# Design review of a minibinder against a LysR family regulator

A tryptophan marks this site on a LysR family transcriptional regulator from Pseudomonadota, sharing a helix with a tyrosine near a serine-containing segment and a glycine-rich stretch. The binder has 72 residues in two helices. All structures and outcomes here come from a structural model, so they are plausible predictions that no experiment has checked.

Target sequence: MDLTRTTLRLYFGKLVFGPGKADLLEAIDSEGSISAAGRRMGMSYKRAWSLVEEMNTCFETPLVESARGGAHGGGAHLTDAGRAVLADYRALVSILLTDGAARIAAIGARVGGAQAGGAQVEGSQAEGSRAEGDVAQQK

Starting binder: SKAERKALVRFLYSISDEILRPIRRQIRIVERRIAETSDGEERARLEAELARLEREQDRIMGEFMALIEAVR

The predicted pose of the binder on its target:
Amino acid sequence: MDLTRTTLRLYFGKLVFGPGKADLLEAIDSEGSISAAGRRMGMSYKRAWSLVEEMNTCFETPLVESARGGAHGGGAHLTDAGRAVLADYRALVSILLTDGAARIAAIGARVGGAQAGGAQVEGSQAEGSRAEGDVAQQK
Amino acid sequence: SKAERKALVRFLYSISDEILRPIRRQIRIVERRIAETSDGEERARLEAELARLEREQDRIMGEFMALIEAVR
């Protein structure tokens, strides 16, 4: 069976760094605002700020800085550390999917036919696992 | 003490929630209007207002985060 989704989570003590935090950093970088990034991801602003606080507390230097007034009138951006962490995480996922492709295919070959049925593969399974650990749909 | 600082941090978050509530309500209203409009000029105006509100939310929350860090 073909791979439909993968999730890489890195655990450093209390910090879990996975797709949700990486996607949030990327969205902040493109949107220039934590609130806008949360909205784009379907994440409540409170959840987005909570994740930013967690990252800024757990890492030795902040990953996200609020824009100082005047230049942006508020908002946020990634620090050099934030860009580096995001880049390293994305590179690890790339290694997993490219250098690990044969291992993934071997595992998939042992998956039973029930999930391989039809043109309509169950978006529902991708649904459940993608959301609740890392990218919470908070309102 | 550590327990007192944690209690103060929770209090600061609760105050930020109260102050930001009207802004969050406005954001939800504007988001609904964007989803409902088919006029491109109206949509552009609503999107600009949404961006303004979101940056104001960031600014206010950023001020609270600075206070929270000073307590920690």
């Amino acid at each position: 069976m073909d791979l439909t989704r993968t999730t890489l989570r890195l655990y450093f003590g209390k910090l879990v760094f996975g797709p949700g935090k990486a996607d949030l950093l990327e969205a902040i970088d493109s949107e220039g605002s934590i609130s806008a990034a949360g909205r784009r991801m379907g994440m409540s602003y409170k959840r987005a700020w909570s994740l930013v606080e967690e990252m800024n507390t757990c890492f030795e230097t902040p990953l996200v800085e609020s824009a100082r007034g005047g230049a942006h009138g508020g908002g946020a951006h990634l620090t050099d550390a934030g860009r580096a962490v995001l880049a390293d995480y994305r590179a690890l996922v790339s290694i997993l999917l490219t250098d690990g492709a044969a291992r993934i295919a071997a595992i998939g070959a042992r998956v039973g036919g029930a999930q391989a049925g039809g043109a309509q593969v169950e978006g529902s399974q991708a649904e459940g696992s993608r959301a609740e650990g890392d990218v919470a749909q908070q309102k | 003490s550590k327990a007192e600082r944690k209690a103060l941090v929770r209090f600061l978050y609760s105050i930020s929630d109260e102050i930001l509530r009207p802004i969050r309500r406005q954001i939800r209203i504007v988001e609904r209007r964007i989803a409902e409009t088919s006029d491109g000029e109206e949509r552009a105006r609503l999107e600009a207002e949404l961006a303004r509100l979101e940056r104001e939310q960031d600014r206010i929350m950023g001020e609270f985060m600075a206070l929270i860090e000073a307590v920690r």

Each step mutates the incumbent, the best binder so far, and is judged against it.

Step 1. D17Q and L20Y alter the binder's first helix, where D17 forms a salt bridge with target K46 and L20 rests against target Y45. The pair is computed to be unfavorable. The model cannot place the variant reliably. Lost charge pairing or crowding by the larger ring could each be responsible.

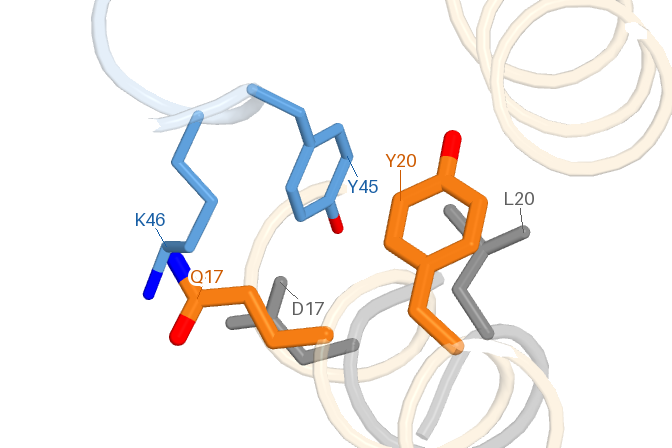
D17Q and L20Y, overlaid on the earlier pose near target Y45 and K46, with old side chains gray, new ones orange and target residues blue. Only one of the repeated predictions is pictured each time, with dashes for its possible hydrogen bonds; the text follows the consensus of the predictions, so the two can differ.

Step 2. E54Q and D58E change the second helix. E54 touches target S35 and A36 and pairs with R39, while D58 hydrogen-bonds to the target's S33 and S35 side chains and to the backbone of I34 and S35. The computed effect is strongly unfavorable, and no dependable pose emerges. Neutralizing one acid while lengthening the other probably disturbs this polar cluster.

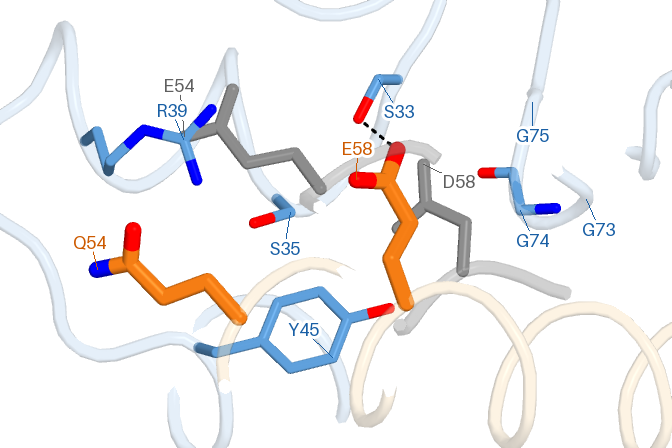
E54Q and D58E near target S33, S35 and R39.

Step 3. D58E now comes alone, extending the acid that meets target S33, I34 and S35. It is computed to be unfavorable, with the placement again uncertain. Since the charge is unchanged, reach is the likely problem: hydrogen bonds to backbone leave little room for an extra methylene.

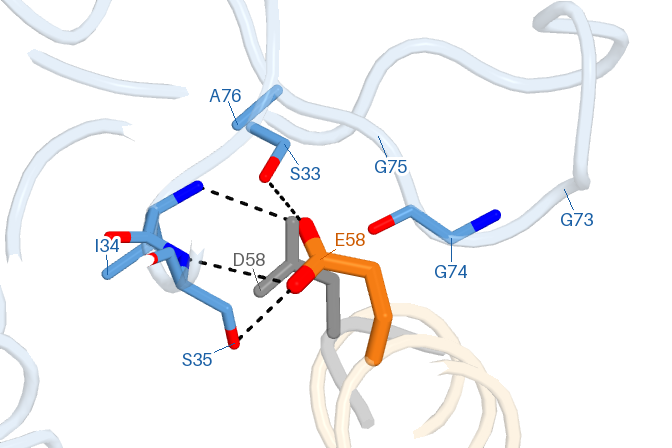
D58E beside target S33, I34 and S35.

Step 4. L50F, E54K and R55W arrive together. Binder L50 grazes target R39, E54 forms a salt bridge with it, and R55 hydrogen-bonds to the backbone of target G74. The set is computed to be highly unfavorable and yields no trustworthy complex. A lysine facing R39 would turn attraction into repulsion, though the bulky aromatics may also contribute.

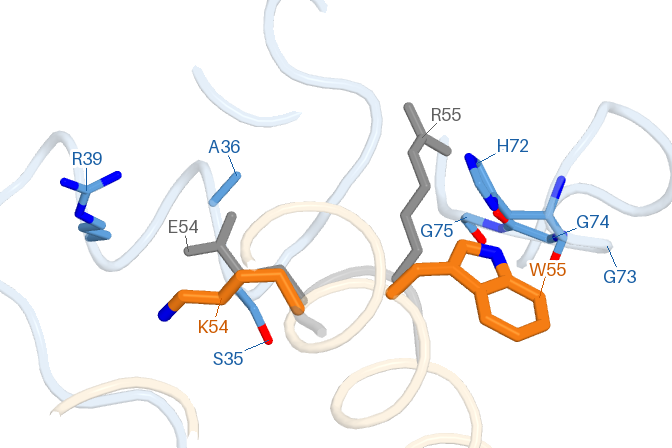
E54K and R55W near target S35, R39 and G74.

Step 5. E31Q and D58S remove acids from both helices, E31 lying against target R39 and D58 bonding to the target's S33 to S35 segment. The result is computed to be very unfavorable, and the binder has no settled position. Serine probably cannot replace a carboxylate's hydrogen bonds, but the effect of E31Q is not separated.

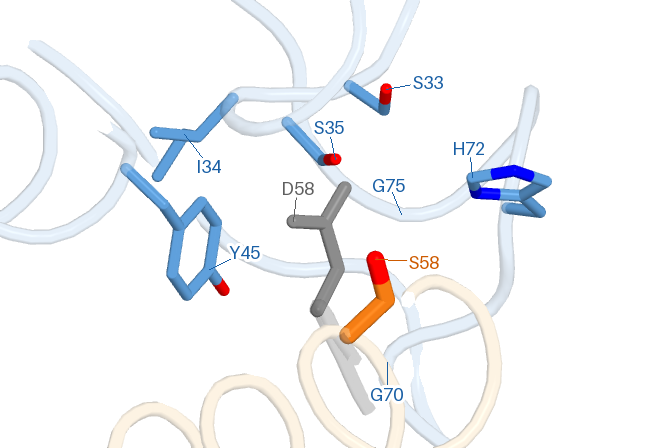
D58S near target S33, I34 and S35.

Step 6. The mutations are R24K, E54G and Q57M. Binder R24 and Q57 both touch target Y45, Q57 also hydrogen-bonds to target S35, and E54 pairs with target R39. Together they are computed to be unfavorable, leaving the pose in doubt. Glycine is a reasonable suspect, since it removes the salt bridge and tends to loosen a helix.

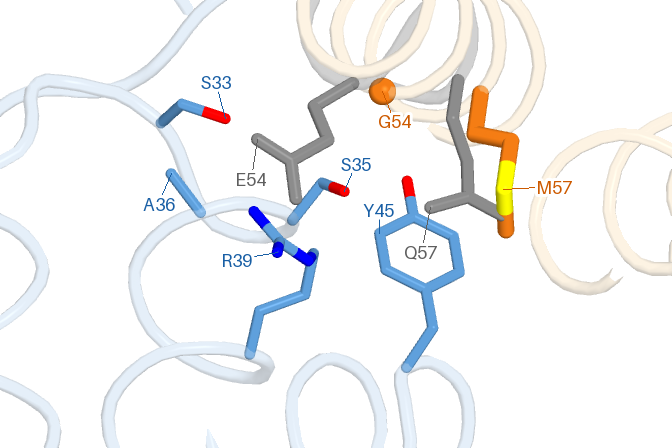
E54G and Q57M near target S35, R39 and Y45.

Step 7. E31M and Q57M replace the glutamate against target R39 and the glutamine between target S35 and Y45. This combination is computed to be strongly favorable and becomes the incumbent. M31 lies along R39, and M57 keeps the Y45 contact while giving up the hydrogen bond to S35. Flexible nonpolar side chains plausibly suit an arginine's stem and a tyrosine's ring, although neither mutation can be credited alone.

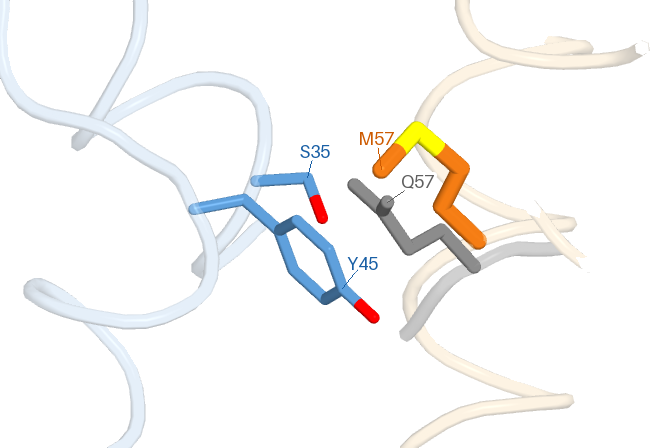
Q57M beside target S35 and Y45.

Step 8. S16D, E54K and M61A affect a serine that brushes target Y45, the acid paired with target R39, and a methionine against target Y45 and W49. The computed outcome is sharply unfavorable. No reliable pose remains, so charge repulsion at R39 and lost cover over the aromatic rings are only candidate explanations.

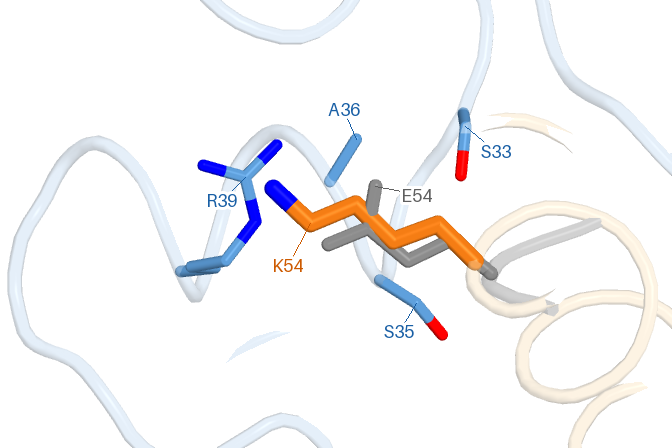
E54K, overlaid on the earlier pose near target S35, A36 and R39.

Step 9. R59Q replaces an arginine in faint contact with target G70, G73 and G74. It is computed to be neutral, so the incumbent stays. Q59 touches G73 and hydrogen-bonds to the G74 backbone, while binder R55 loses its contact with G74. The gain and loss may cancel.

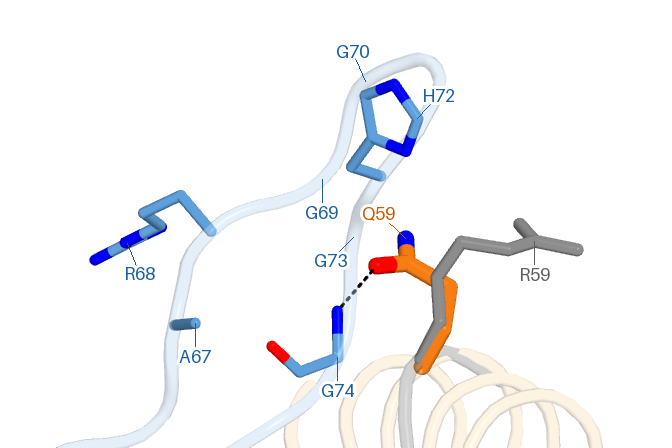
R59Q near target G70, G73 and G74.

Step 10. R24L and M57E both concern target Y45, which binder R24 skims and M57 leans against. The change is computed to be unfavorable. Yet L24 touches Y45, E57 gains a hydrogen bond to target S35 and a salt bridge with target R39, and binder I27 reaches R39. Binder D58, however, loses its bond to the S35 side chain. The new acid may compete with D58 or be costly to bury, so added contacts need not mean improvement.

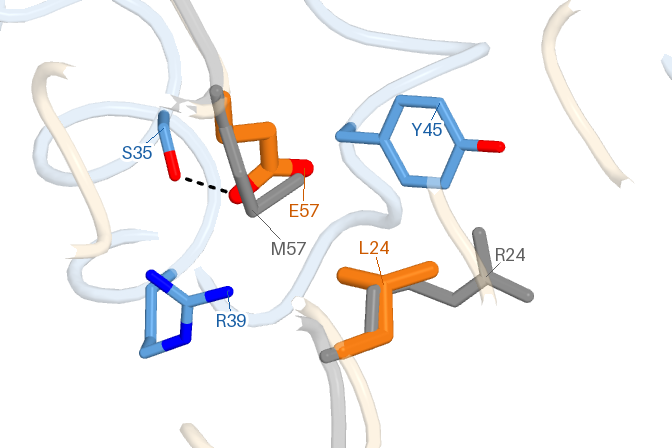
R24L and M57E near target S35, R39 and Y45.

Step 11. K6I, D58R and E63A combine two positions lacking steady target contact with the aspartate at target S33 to S35. The trio is computed to be heavily unfavorable. The binder adopts another pose, in which none of the new residues holds a lasting contact. Arginine's size and charge probably exclude it from the aspartate's niche.

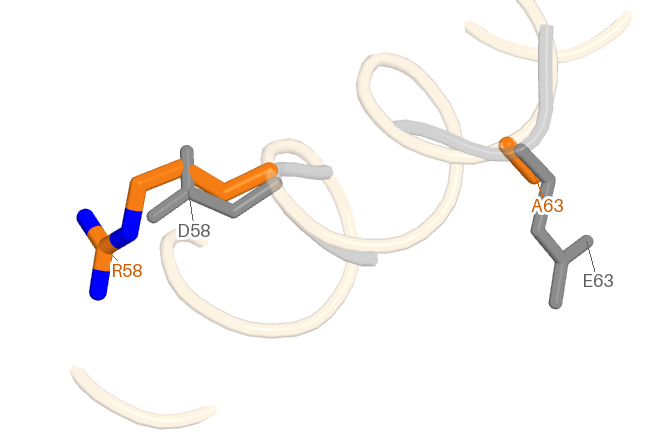
D58R and E63A, with the old binder overlaid on the new pose and no target residue near enough to draw.

Step 12. E69R reverses the charge of a binder glutamate lying close to target E53. The mutation is computed to be favorable and is carried forward. R69 forms a salt bridge with E53, so the gain most likely comes from replacing repulsion with attraction.

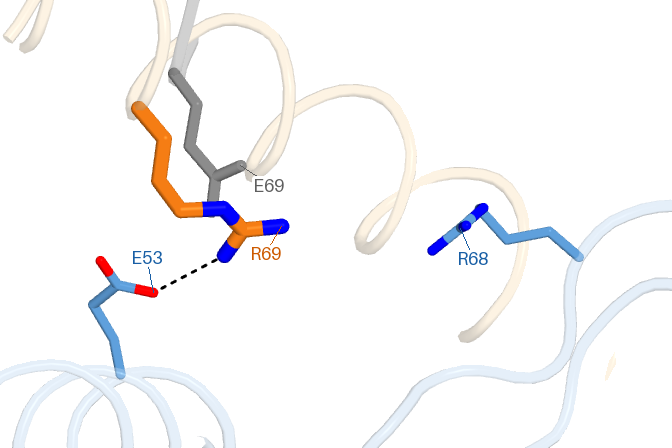
E69R near target E53 and R68.

Step 13. D58R alone replaces the aspartate that bonds to target S33 to S35 and touches W49, G74 and G75. Its computed effect is severely unfavorable. The pose shifts and R58 finds no steady partner, showing that this mutation suffices to cause the kind of disruption seen in step 11.

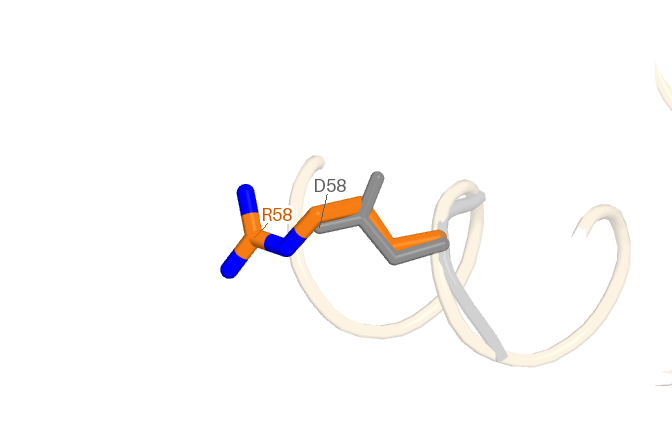
D58R, with the old binder overlaid on the new pose and no target residue within drawing range.

Step 14. D17Q, M57Q and D58A are applied together. Binder D17 bonds to target Y45 and K46, M57 touches target S35 and Y45, and D58 holds the target's S33 to S35 segment. The variant is computed to be very unfavorable and cannot be placed with confidence. Alanine's inability to make side-chain hydrogen bonds fits the earlier results at position 58, though all three mutations could matter.

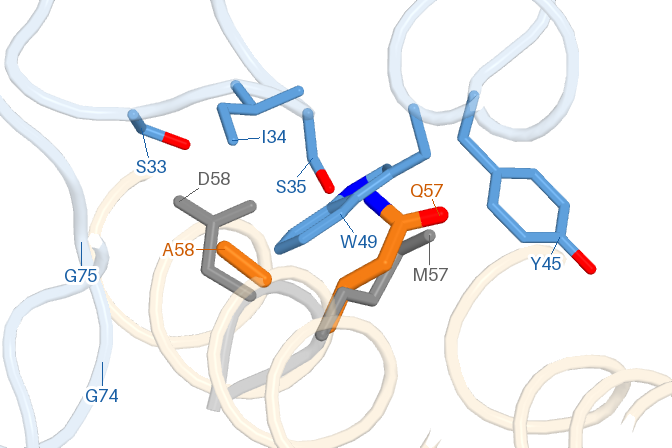
M57Q and D58A, overlaid on the earlier pose near target S33, S35 and Y45.

Step 15. R24Q shortens and neutralizes a side chain resting on target Y45. The computation shows essentially no change, and the mutation is not kept. Q24 still touches Y45, while binder D17 loses some contact with target K46. Position 24 apparently does not need its charge.

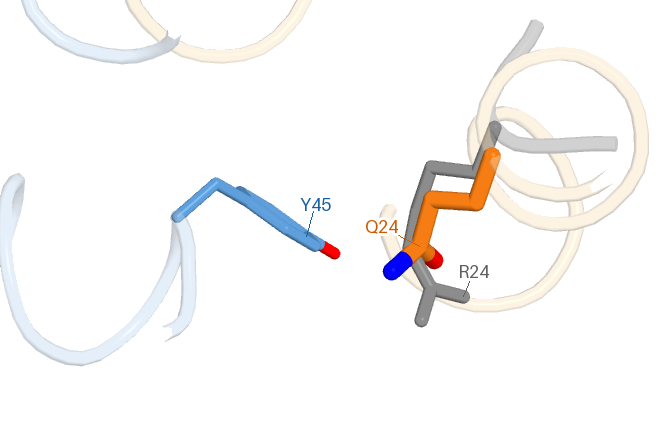
R24Q beside target Y45.

Step 16. I15R and I19A replace isoleucines with no steady target contact, while E54D shortens the acid against target A36 and R39. The set is computed to be favorable and gives a new incumbent. R15 and A19 still make no lasting contact. D54 keeps the R39 salt bridge and hydrogen-bonds to target S35. Binder M57 and D58 gain hydrogen bonds to target Y45, while D17 and R24 lose contacts around Y45 and K46. The shorter acid may seat the second helix better, but indirect effects from the other two mutations remain possible.

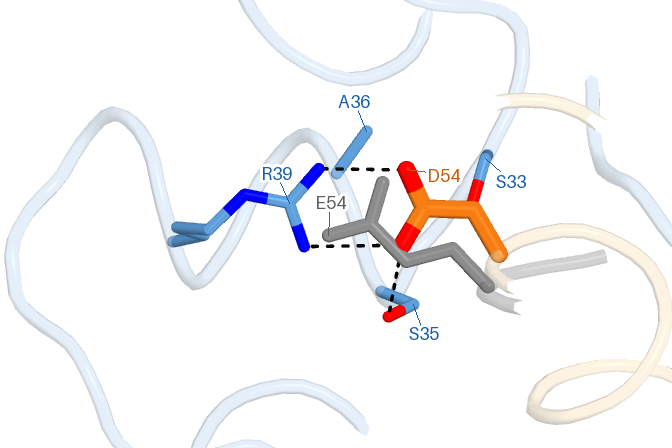
E54D near target S35, A36 and R39.

Step 17. Y13F removes a hydroxyl from a binder residue with no steady target contact. It is computed to make no real difference, and the incumbent stands. F13 is equally uninvolved, which probably explains the result.

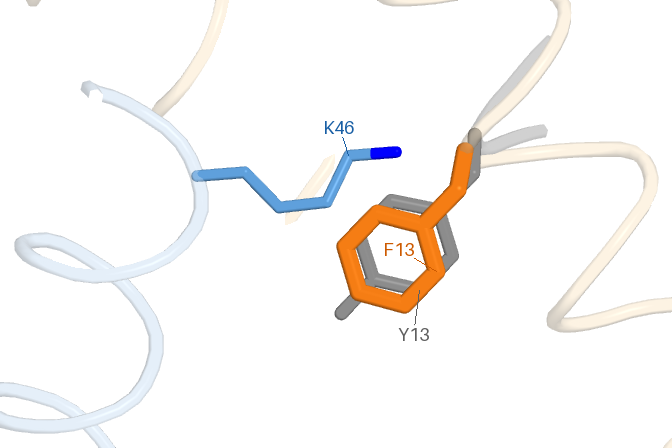
Y13F with target K46 nearby.

Step 18. A66K adds a charge where alanine has no steady target contact. The computed effect is neutral, and it is not adopted. K66 lies near the like-charged target R68, while binder R55 gains a hydrogen bond to target H72, and these effects may offset each other.

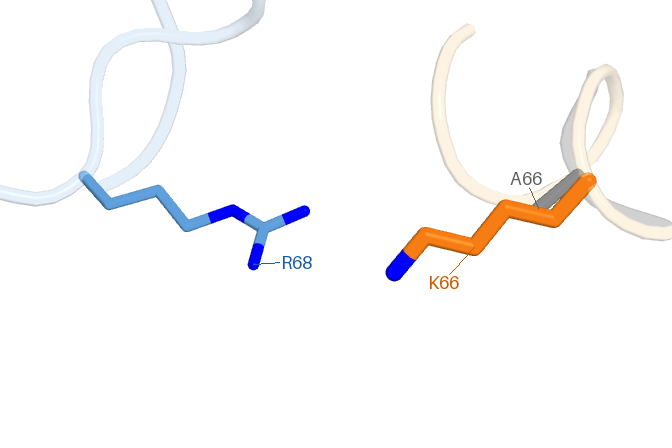
A66K near target R68.

The best design overall comes from step 16 and carries I15R, I19A, E31M, E54D, Q57M and E69R. It is computed to be far more favorable than the start, with a confidently modelled interface.

Final binder: SKAERKALVRFLYSRSDEALRPIRRQIRIVMRRIAETSDGEERARLEAELARLDREMDRIMGEFMALIRAVR

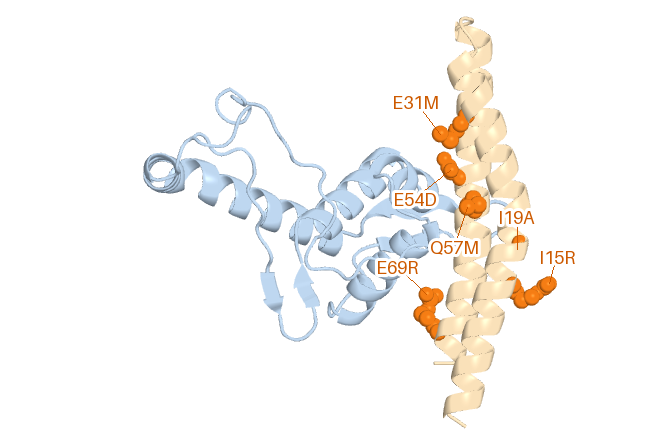
The final complex, with the target pale blue, the binder pale orange and side chains that differ from the start as orange spheres.

The predictions favor an interface carried mainly by the binder's second helix and centered on aspartate at position 58, which meets the target's S33 side chain, I34 and S35 backbone, and Y45. Every variant replacing it fares worse, including glutamate and arginine tried alone. Position 54 appears to want an acid facing target R39, with aspartate in the best design, and position 69 favors arginine opposite target E53.

Around these charges, the modelled interface uses nonpolar side chains: binder L20, M57 and M61 against target Y45, M61 and M65 against W49, and M31 and L50 along R39. The methionines at 31 and 57 are supported as a pair, while L20, L50, M61 and M65 have no isolated test. Positions 13, 24, 59 and 66 tolerate the single mutations tried. The predictions argue against replacing D58, against an acid at 69 and, less firmly because other mutations came along, against losing the negative charge at 54 or making position 57 polar.